Researcher: An arginine on one helix stands out in this site on KaiA, a circadian clock protein from Cylindrospermopsis. The binder is an antibody Fv, numbered sequentially along each chain.

The target sequence is: MTDGERQELLKKLKLDYGRILLNYFSVDQNLKTTIDQFISTLFCANIPVPQVIEIHMELIDEFSKQLKLEGRSDETLLDYRLTLIDVLANLCEVYRCSTSRIT

The starting Fv is: VH: EVQLVQSGAEVKKPGDSLKISCKGSGYTFTDYYIGWVRQKPGKGLEWMGIIDPDFSTKRYSPSSLGQVSISVDKSISTAYLQWSSLKASDTAMYYCARLGQIVGGSSSDDDGDYWGQGTLVTVSS VL: QSVLTQPPSVSAAPGQKVTISCSGSNSIIEKNDVSWYQQLPETAPKLLIYENNKRPSGIPDRFSGSKSGTSATLGITGLQTGDEADYYCGTLLPYIMKLVFGTGTKVTVL

Predicted complex (target, then binder):
Amino acid sequence: MTDGERQELLKKLKLDYGRILLNYFSVDQNLKTTIDQFISTLFCANIPVPQVIEIHMELIDEFSKQLKLEGRSDETLLDYRLTLIDVLANLCEVYRCSTSRIT
Amino acid sequence: EVQLVQSGAEVKKPGDSLKISCKGSGYTFTDYYIGWVRQKPGKGLEWMGIIDPDFSTKRYSPSSLGQVSISVDKSISTAYLQWSSLKASDTAMYYCARLGQIVGGSSSDDDGDYWGQGTLVTVSS
Amino acid sequence: QSVLTQPPSVSAAPGQKVTISCSGSNSIIEKNDVSWYQQLPETAPKLLIYENNKRPSGIPDRFSGSKSGTSATLGITGLQTGDEADYYCGTLLPYIMKLVFGTGTKVTVL
């Protein structure tokens, strides 16, 4: 994978995770398909798991800055750790399945 | 080529309903916010609302909340702005715009916003 | 209060330089990317500057953007009669789904 291809993939991953993050607690949204597709992308591209955490922290920081511009509390952003846990748990399950039986 | 093509001018009476459209092409419609912007005669640009076309999550400006409805049909890459009961004060030019990428996107090679040609709505008795 | 303030008008002779300021409260300019739009008479707005100082393809380099502290500035050098238009600054806050426009500046070529 070229440096250009890797940068385009990272851009897509940030976009996809940002969509999951913003909509995670919306009452009218079903995110399961979106999360499954995101996990598949991470797995198939062999993305280092710590990089998922880096993406999360970057987006939360940006979100916090914008909430503060409107004078809104950013305390609820801690709840988005559940989004990260959900993604990481599903990614771990995919890896578990892929290594437990090959035949 | 990125294009936003809006529906044609409308002449209406107070109390009429109206739905105007904005069709996007030349890009992945669901990757960018769509904004609606009003410009009353002789006045500046005033945002009305923003929609995420993939999830249909939206936010209205305070002056537009409860006054209009924003929606999307992503199967035909089209956004809508709709009134249930027009007022004379709704006479304005209405623009749609493809805004920056929804969160997490890079801005490196994207040339920013694209605007529709505008839809003139005239409401008079 | 998310308001971006611009001077109502500026004017200069052909060939001269004009600058248009855009200022806002609550560090909105300092913390966020600023775009600039040109609206020629009876036309839709057109993007001139994005990400504070970047020009889209097809925008001549006599249009420039800069940002310092709580103020953003659009510069137009080599002023031409075709530059007579309304100019707006704006910023998108995508995480809270908010769009803020400046009050607009009419540029007159003398």

Modeller: That arginine is KaiA's Arg19, which starts out salt-bridged to VH Asp52 and Asp54. Meanwhile, VL CDR-L3 lies along the target helix bearing Phe63, Gln66 and Glu70. All structures and outcomes here come from computation, not measurement.

Researcher: Taking that Fv as the template, what about VH V103P in CDR-H3 with VL L93S in CDR-L3?

Modeller: This candidate scores far below the template. VH Val103 originally rests against KaiA's Gly18, and VL Leu93 against its Gln66. The variant has no reliable placement, and neither swap can be blamed separately.

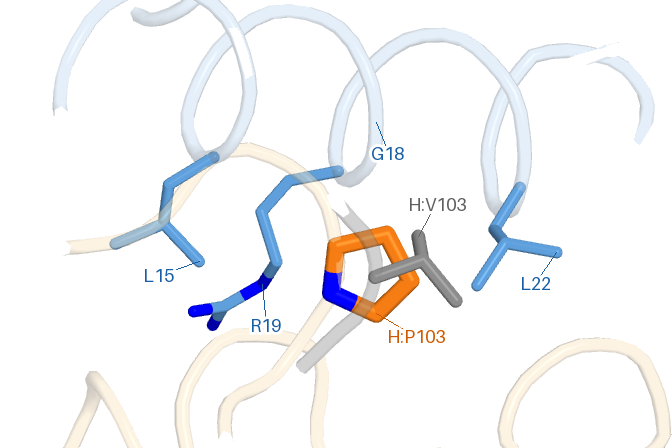
VH V103P near KaiA's Gly18 and Arg19, with the old side chain gray, the new one orange and target residues blue. Dashes in these pictures mark polar contacts in a single prediction; the text follows the consensus of the predictions, so the two can differ.

Researcher: And VH D52N and S106N with VL S27I?

Modeller: Computed binding drops sharply, and the pose is uncertain. VH Ser106 has no steady contact to lose, and VL Ser27 only grazes KaiA's Leu69. Removing the VH Asp52 charge opposite Arg19 is a plausible cause, though the swap isn't isolated.

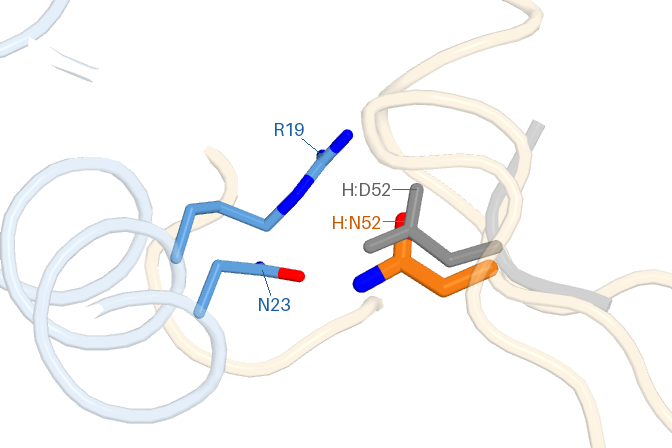
VH D52N beside KaiA's Arg19 and Asn23.

Researcher: What does VH F55N do in CDR-H2?

Modeller: It is predicted to be very harmful. The original ring lies against KaiA's Arg19, Asn23, Gln29 and Leu31. The variant can't be placed with confidence, perhaps because a small amide cannot cover that surface.

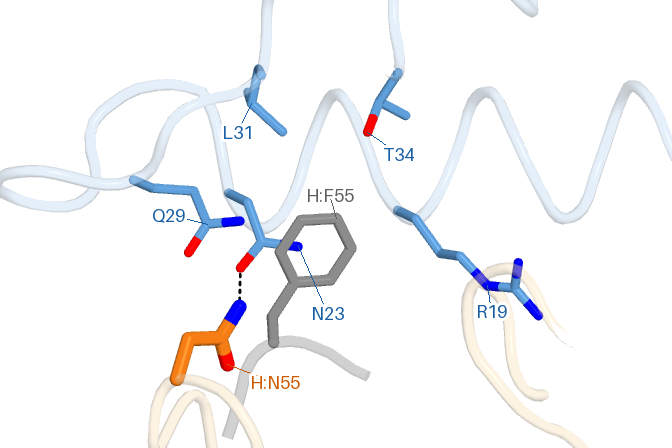
VH F55N among KaiA's Arg19, Asn23, Gln29 and Leu31.

Researcher: How about VH G105T and S106A with VL P94N?

Modeller: That scores below the template, with no dependable pose. Neither original VH residue touches KaiA steadily, and VL Pro94 only brushes its Leu22 and Gln66, so the contacts offer little explanation.

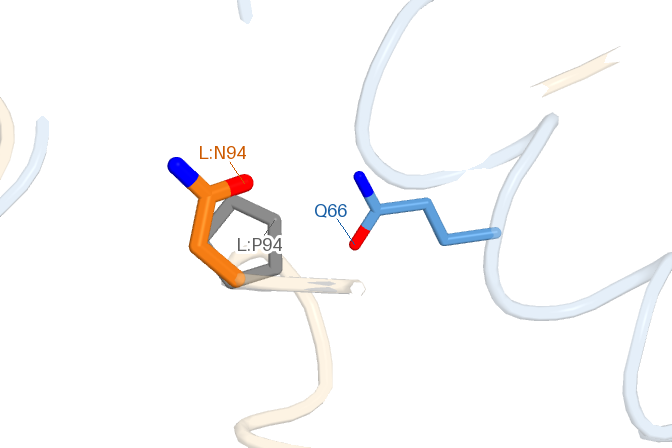
VL P94N near KaiA's Gln66.

Researcher: And VH F55V?

Modeller: Computed binding goes far down, and the placement is doubtful. Valine is hydrophobic but short, which suggests that the patch around KaiA's Leu31 needs the ring's reach too.

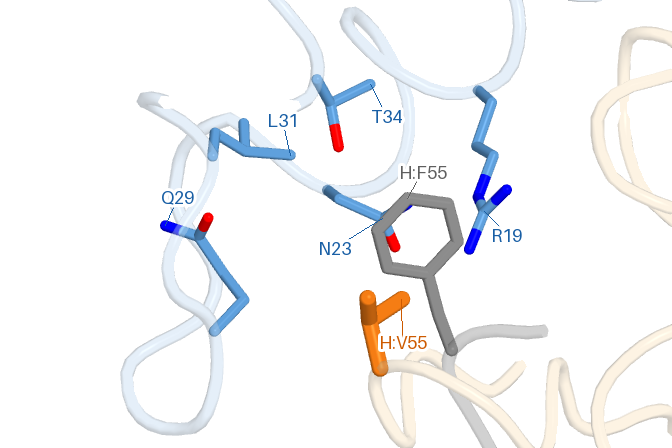
VH F55V facing KaiA's Arg19, Asn23 and Leu31.

Researcher: What about VH D52Q with F55G?

Modeller: The pair scores far below the template and yields no trustworthy pose. It removes both a charge and a ring from beside KaiA's Arg19, and their shares can't be separated.

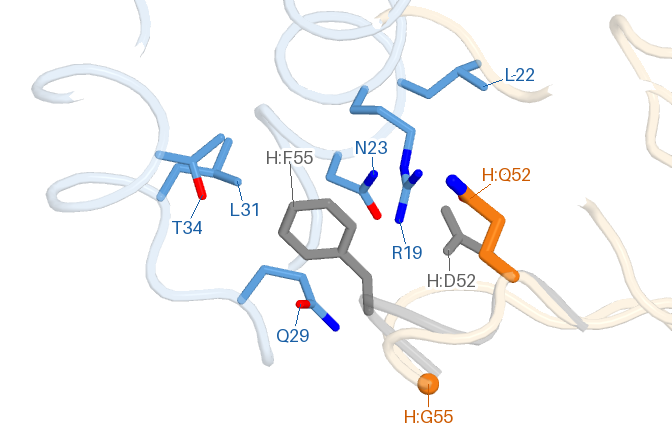
VH F55G and D52Q around KaiA's Arg19, Asn23 and Leu31.

Researcher: And VH V103T?

Modeller: It is predicted to be harmless, but no improvement, so the template stays. The pose moves, and valine's contact with KaiA's Gly18 gives way to threonine grazing Leu15, Asp16 and Arg19. The VH Gly104 backbone gains a hydrogen bond to the target's Asp16 while VL Ile96 leaves its Gln66, changes that may cancel.

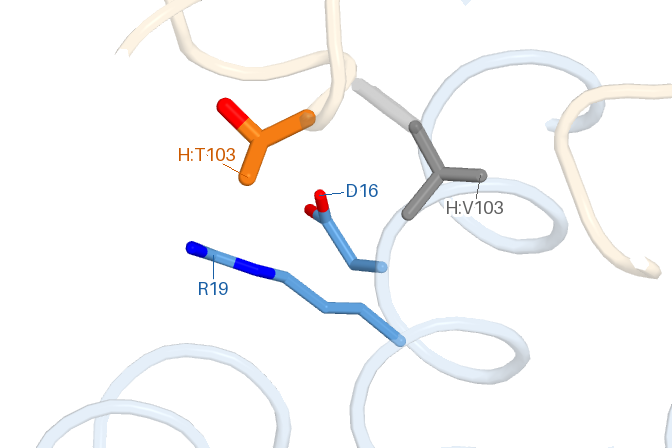
VH V103T near KaiA's Asp16 and Arg19.

Researcher: What happens with VL L93R?

Modeller: Computed binding goes down. Leucine sits against KaiA's Gln66, and a long, charged replacement may fit poorly there, but the new pose is too uncertain to tell.

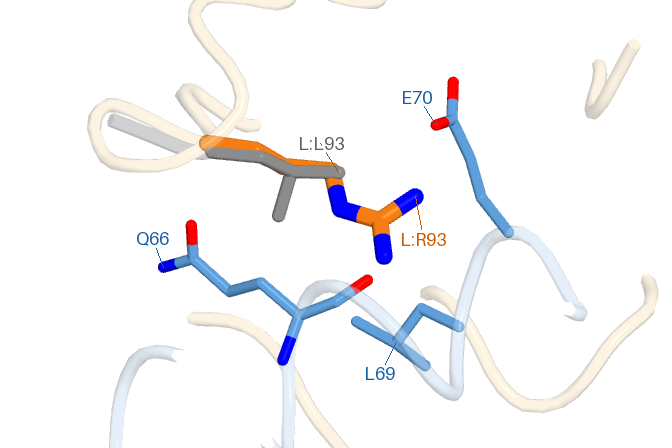
VL L93R beside KaiA's Gln66, Leu69 and Glu70.

Researcher: And VL P94A?

Modeller: This scores above the template and replaces it. The Fv shifts, with alanine just reaching KaiA's Leu15 where proline brushed Leu22 and Gln66, and VL Ile96 loses contact with Gln66. Those contacts don't explain the gain. Removing proline may let the loop settle differently, although the candidate containing P94N scores lower.

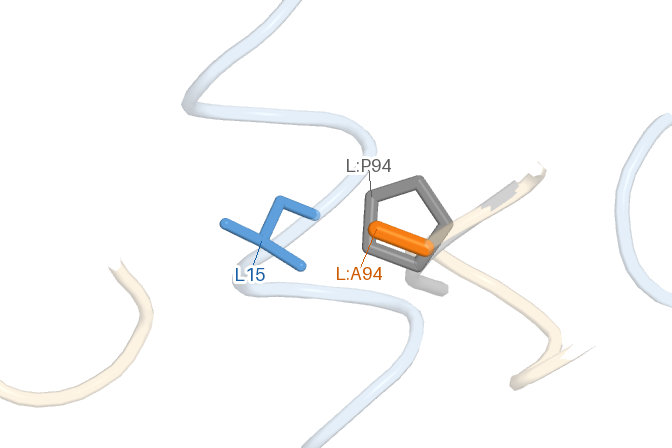
VL P94A near KaiA's Leu15.

Researcher: What about VH D54L and G104Y with VL A94L?

Modeller: Computed binding goes up, and all three enter the template. VH Asp54, by now only skimming KaiA's Arg19, becomes a leucine lying against Arg19 and Asn30. VH Tyr104 reaches the target's Leu9, Lys12 and Thr41, where glycine merely grazed Arg19. VL Leu94 still just brushes the target's Leu15. More buried surface probably helps, but no single swap can take the credit.

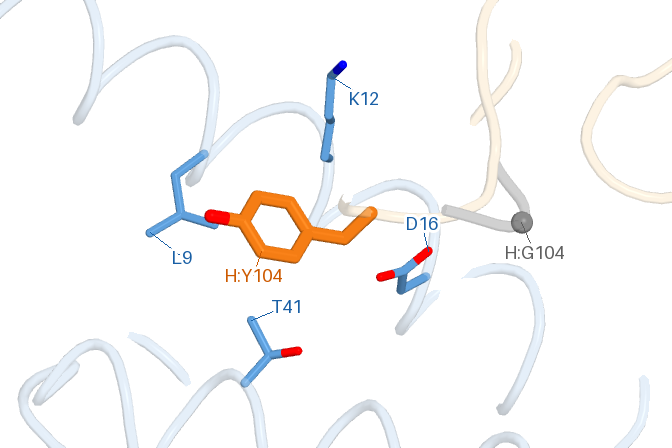
VH G104Y among KaiA's Leu9, Lys12, Asp16 and Thr41.

Researcher: And VH F55L with R59Y, both in CDR-H2?

Modeller: Together they are predicted to be harmful. In a shifted pose, VH Leu55 keeps KaiA's Arg19, Asn23 and Leu31 and gains a backbone hydrogen bond to Gln29, but gives up Asp28 and Asn30. VH Arg59's bonds to the target's Gln66 and Glu70 give way to a tyrosine that hardly reaches Leu22. Either loss could matter.

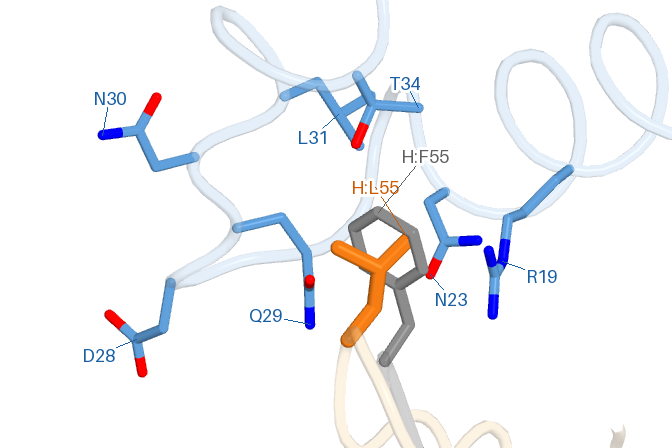
VH F55L beside KaiA's Arg19, Asn23, Asp28, Asn30 and Leu31.

Researcher: What does VH I102L do in CDR-H3?

Modeller: It scores far above the template and takes over. Both isomers lie against KaiA's Arg19, but the Fv repositions. VH Asp52 gains a hydrogen bond to the target's Asn23, and VH Phe55 reaches its Thr34. Moving the side-chain branch presumably allows a better overall fit. That is despite VH Tyr104 leaving KaiA's Leu9 and Thr41, and VH Arg59 losing its Glu70 salt bridge and nearing the like-charged Arg72.

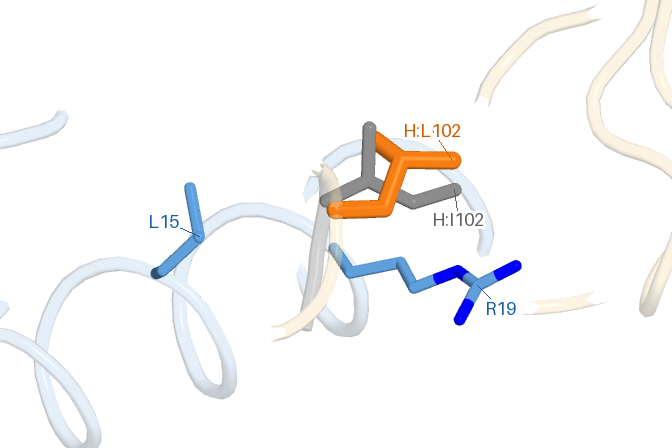
VH I102L beside KaiA's Leu15 and Arg19.

Researcher: How about VH Y33L and Y104H with VL I96Y?

Modeller: Computed binding falls. VH Leu33 loses tyrosine's faint touch on KaiA's Leu22, while VH His104 keeps the hydrogen bond to Glu8 with less packing there. VL Tyr96 retains the target's Phe63 and Gln66, but loses Leu67 and a backbone hydrogen bond to Gln66. Other VL contacts with Gln66 and Glu70 go too, so the bulkier residue may unsettle that side, though it isn't tested alone.

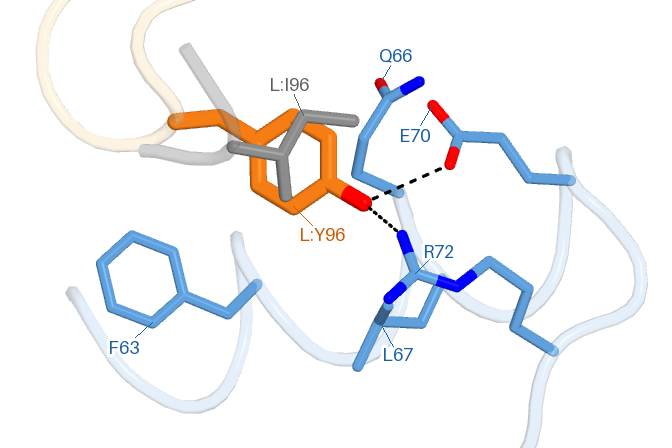
VL I96Y near KaiA's Phe63, Gln66 and Leu67.

Researcher: And VL N32Y in CDR-L1?

Modeller: The candidate scores far below the template. Asparagine hydrogen-bonds to KaiA's Gln66, whereas tyrosine bonds to Glu62 and the pose moves. Salt bridges form to the target's Lys11 and Glu70, but VH Asp52 loses its bond to Asn23 and VH Tyr104 its bond to Glu8. The larger side chain seems to disturb the fit of both chains.

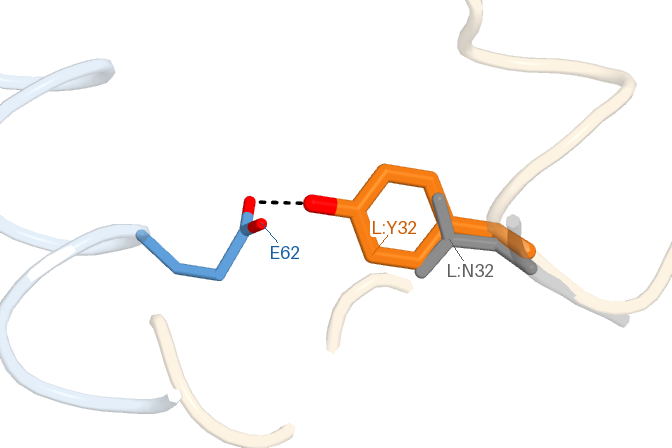
VL N32Y beside KaiA's Glu62.

Researcher: What about VL L93F?

Modeller: It is predicted to be strongly harmful. Leucine touches KaiA's Gln66, but phenylalanine finds no steady partner. The VH hydrogen bonds to the target's Asn23 and Glu8 vanish here too, even as VH Arg59 regains Glu70. Taken with the arginine result, this suggests that leucine's size and shape suit the position.

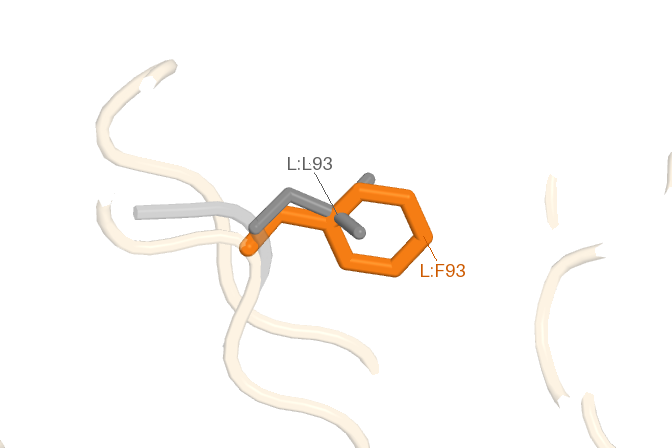
VL L93F, with no KaiA residue close enough to be drawn.

Researcher: And VL K31W in CDR-L1 with M97Q in CDR-L3?

Modeller: Computed binding goes up, and both swaps are kept. Neither original residue has a steady contact. VL Trp31 now lies against KaiA's Lys65 and Leu69, where a broad ring can cover nonpolar carbons, while VL Gln97 only skims Leu22. VL Ser2 and Asn26 also gain contacts with the target's Leu69, and VH Gln101 with its Leu15. Tryptophan looks the likelier contributor, but the swaps come together.

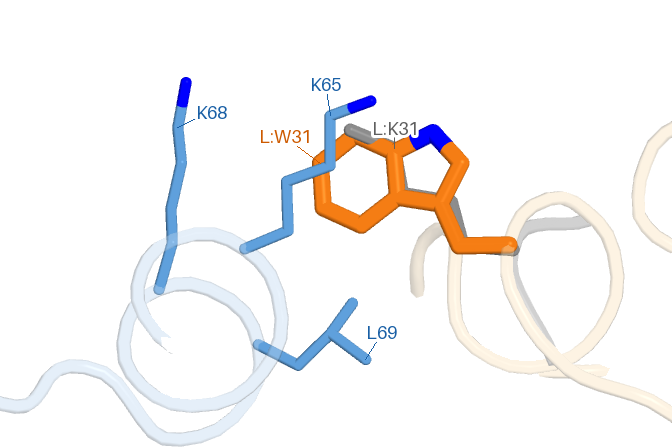
VL K31W beside KaiA's Lys65, Lys68 and Leu69.

Researcher: Which design is best overall?

Modeller: That last candidate, which scores far above the start and has a confidently predicted interface. It carries VH D54L, I102L and G104Y, and VL K31W, P94L and M97Q.

Its sequence is: VH: EVQLVQSGAEVKKPGDSLKISCKGSGYTFTDYYIGWVRQKPGKGLEWMGIIDPLFSTKRYSPSSLGQVSISVDKSISTAYLQWSSLKASDTAMYYCARLGQLVYGSSSDDDGDYWGQGTLVTVSS VL: QSVLTQPPSVSAAPGQKVTISCSGSNSIIEWNDVSWYQQLPETAPKLLIYENNKRPSGIPDRFSGSKSGTSATLGITGLQTGDEADYYCGTLLLYIQKLVFGTGTKVTVL

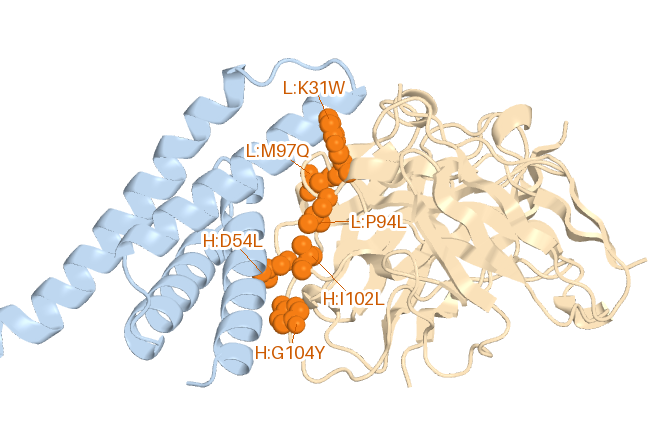
The final complex, with KaiA pale blue, the Fv pale orange and side chains that differ from the start as orange spheres.

Researcher: So what does this target want from a binder?

Modeller: Around KaiA's Arg19 and Asn23, the predictions favor an acid at VH 52, a broad aromatic at VH 55 and leucine rather than isoleucine at VH 102. With less certainty, they favor leucine at VH 54 and a tyrosine at VH 104 reaching the target's Glu8, Lys11 and Lys12.

Along KaiA's Gln66 helix, they favor a compact hydrogen-bonding residue at VL 32 and leucine at VL 93. The best model also has VL Tyr95 and Ile96 against the target's Phe63, VL Lys98 paired with its Glu70, and VL Trp31 covering its Leu69.

They argue against shrinking VH Phe55, putting aromatics at VL 32 or 93, or placing arginine at VL 93. An extra salt bridge is also no predicted bargain when it comes with losing the fit around KaiA's Asn23 and Glu8.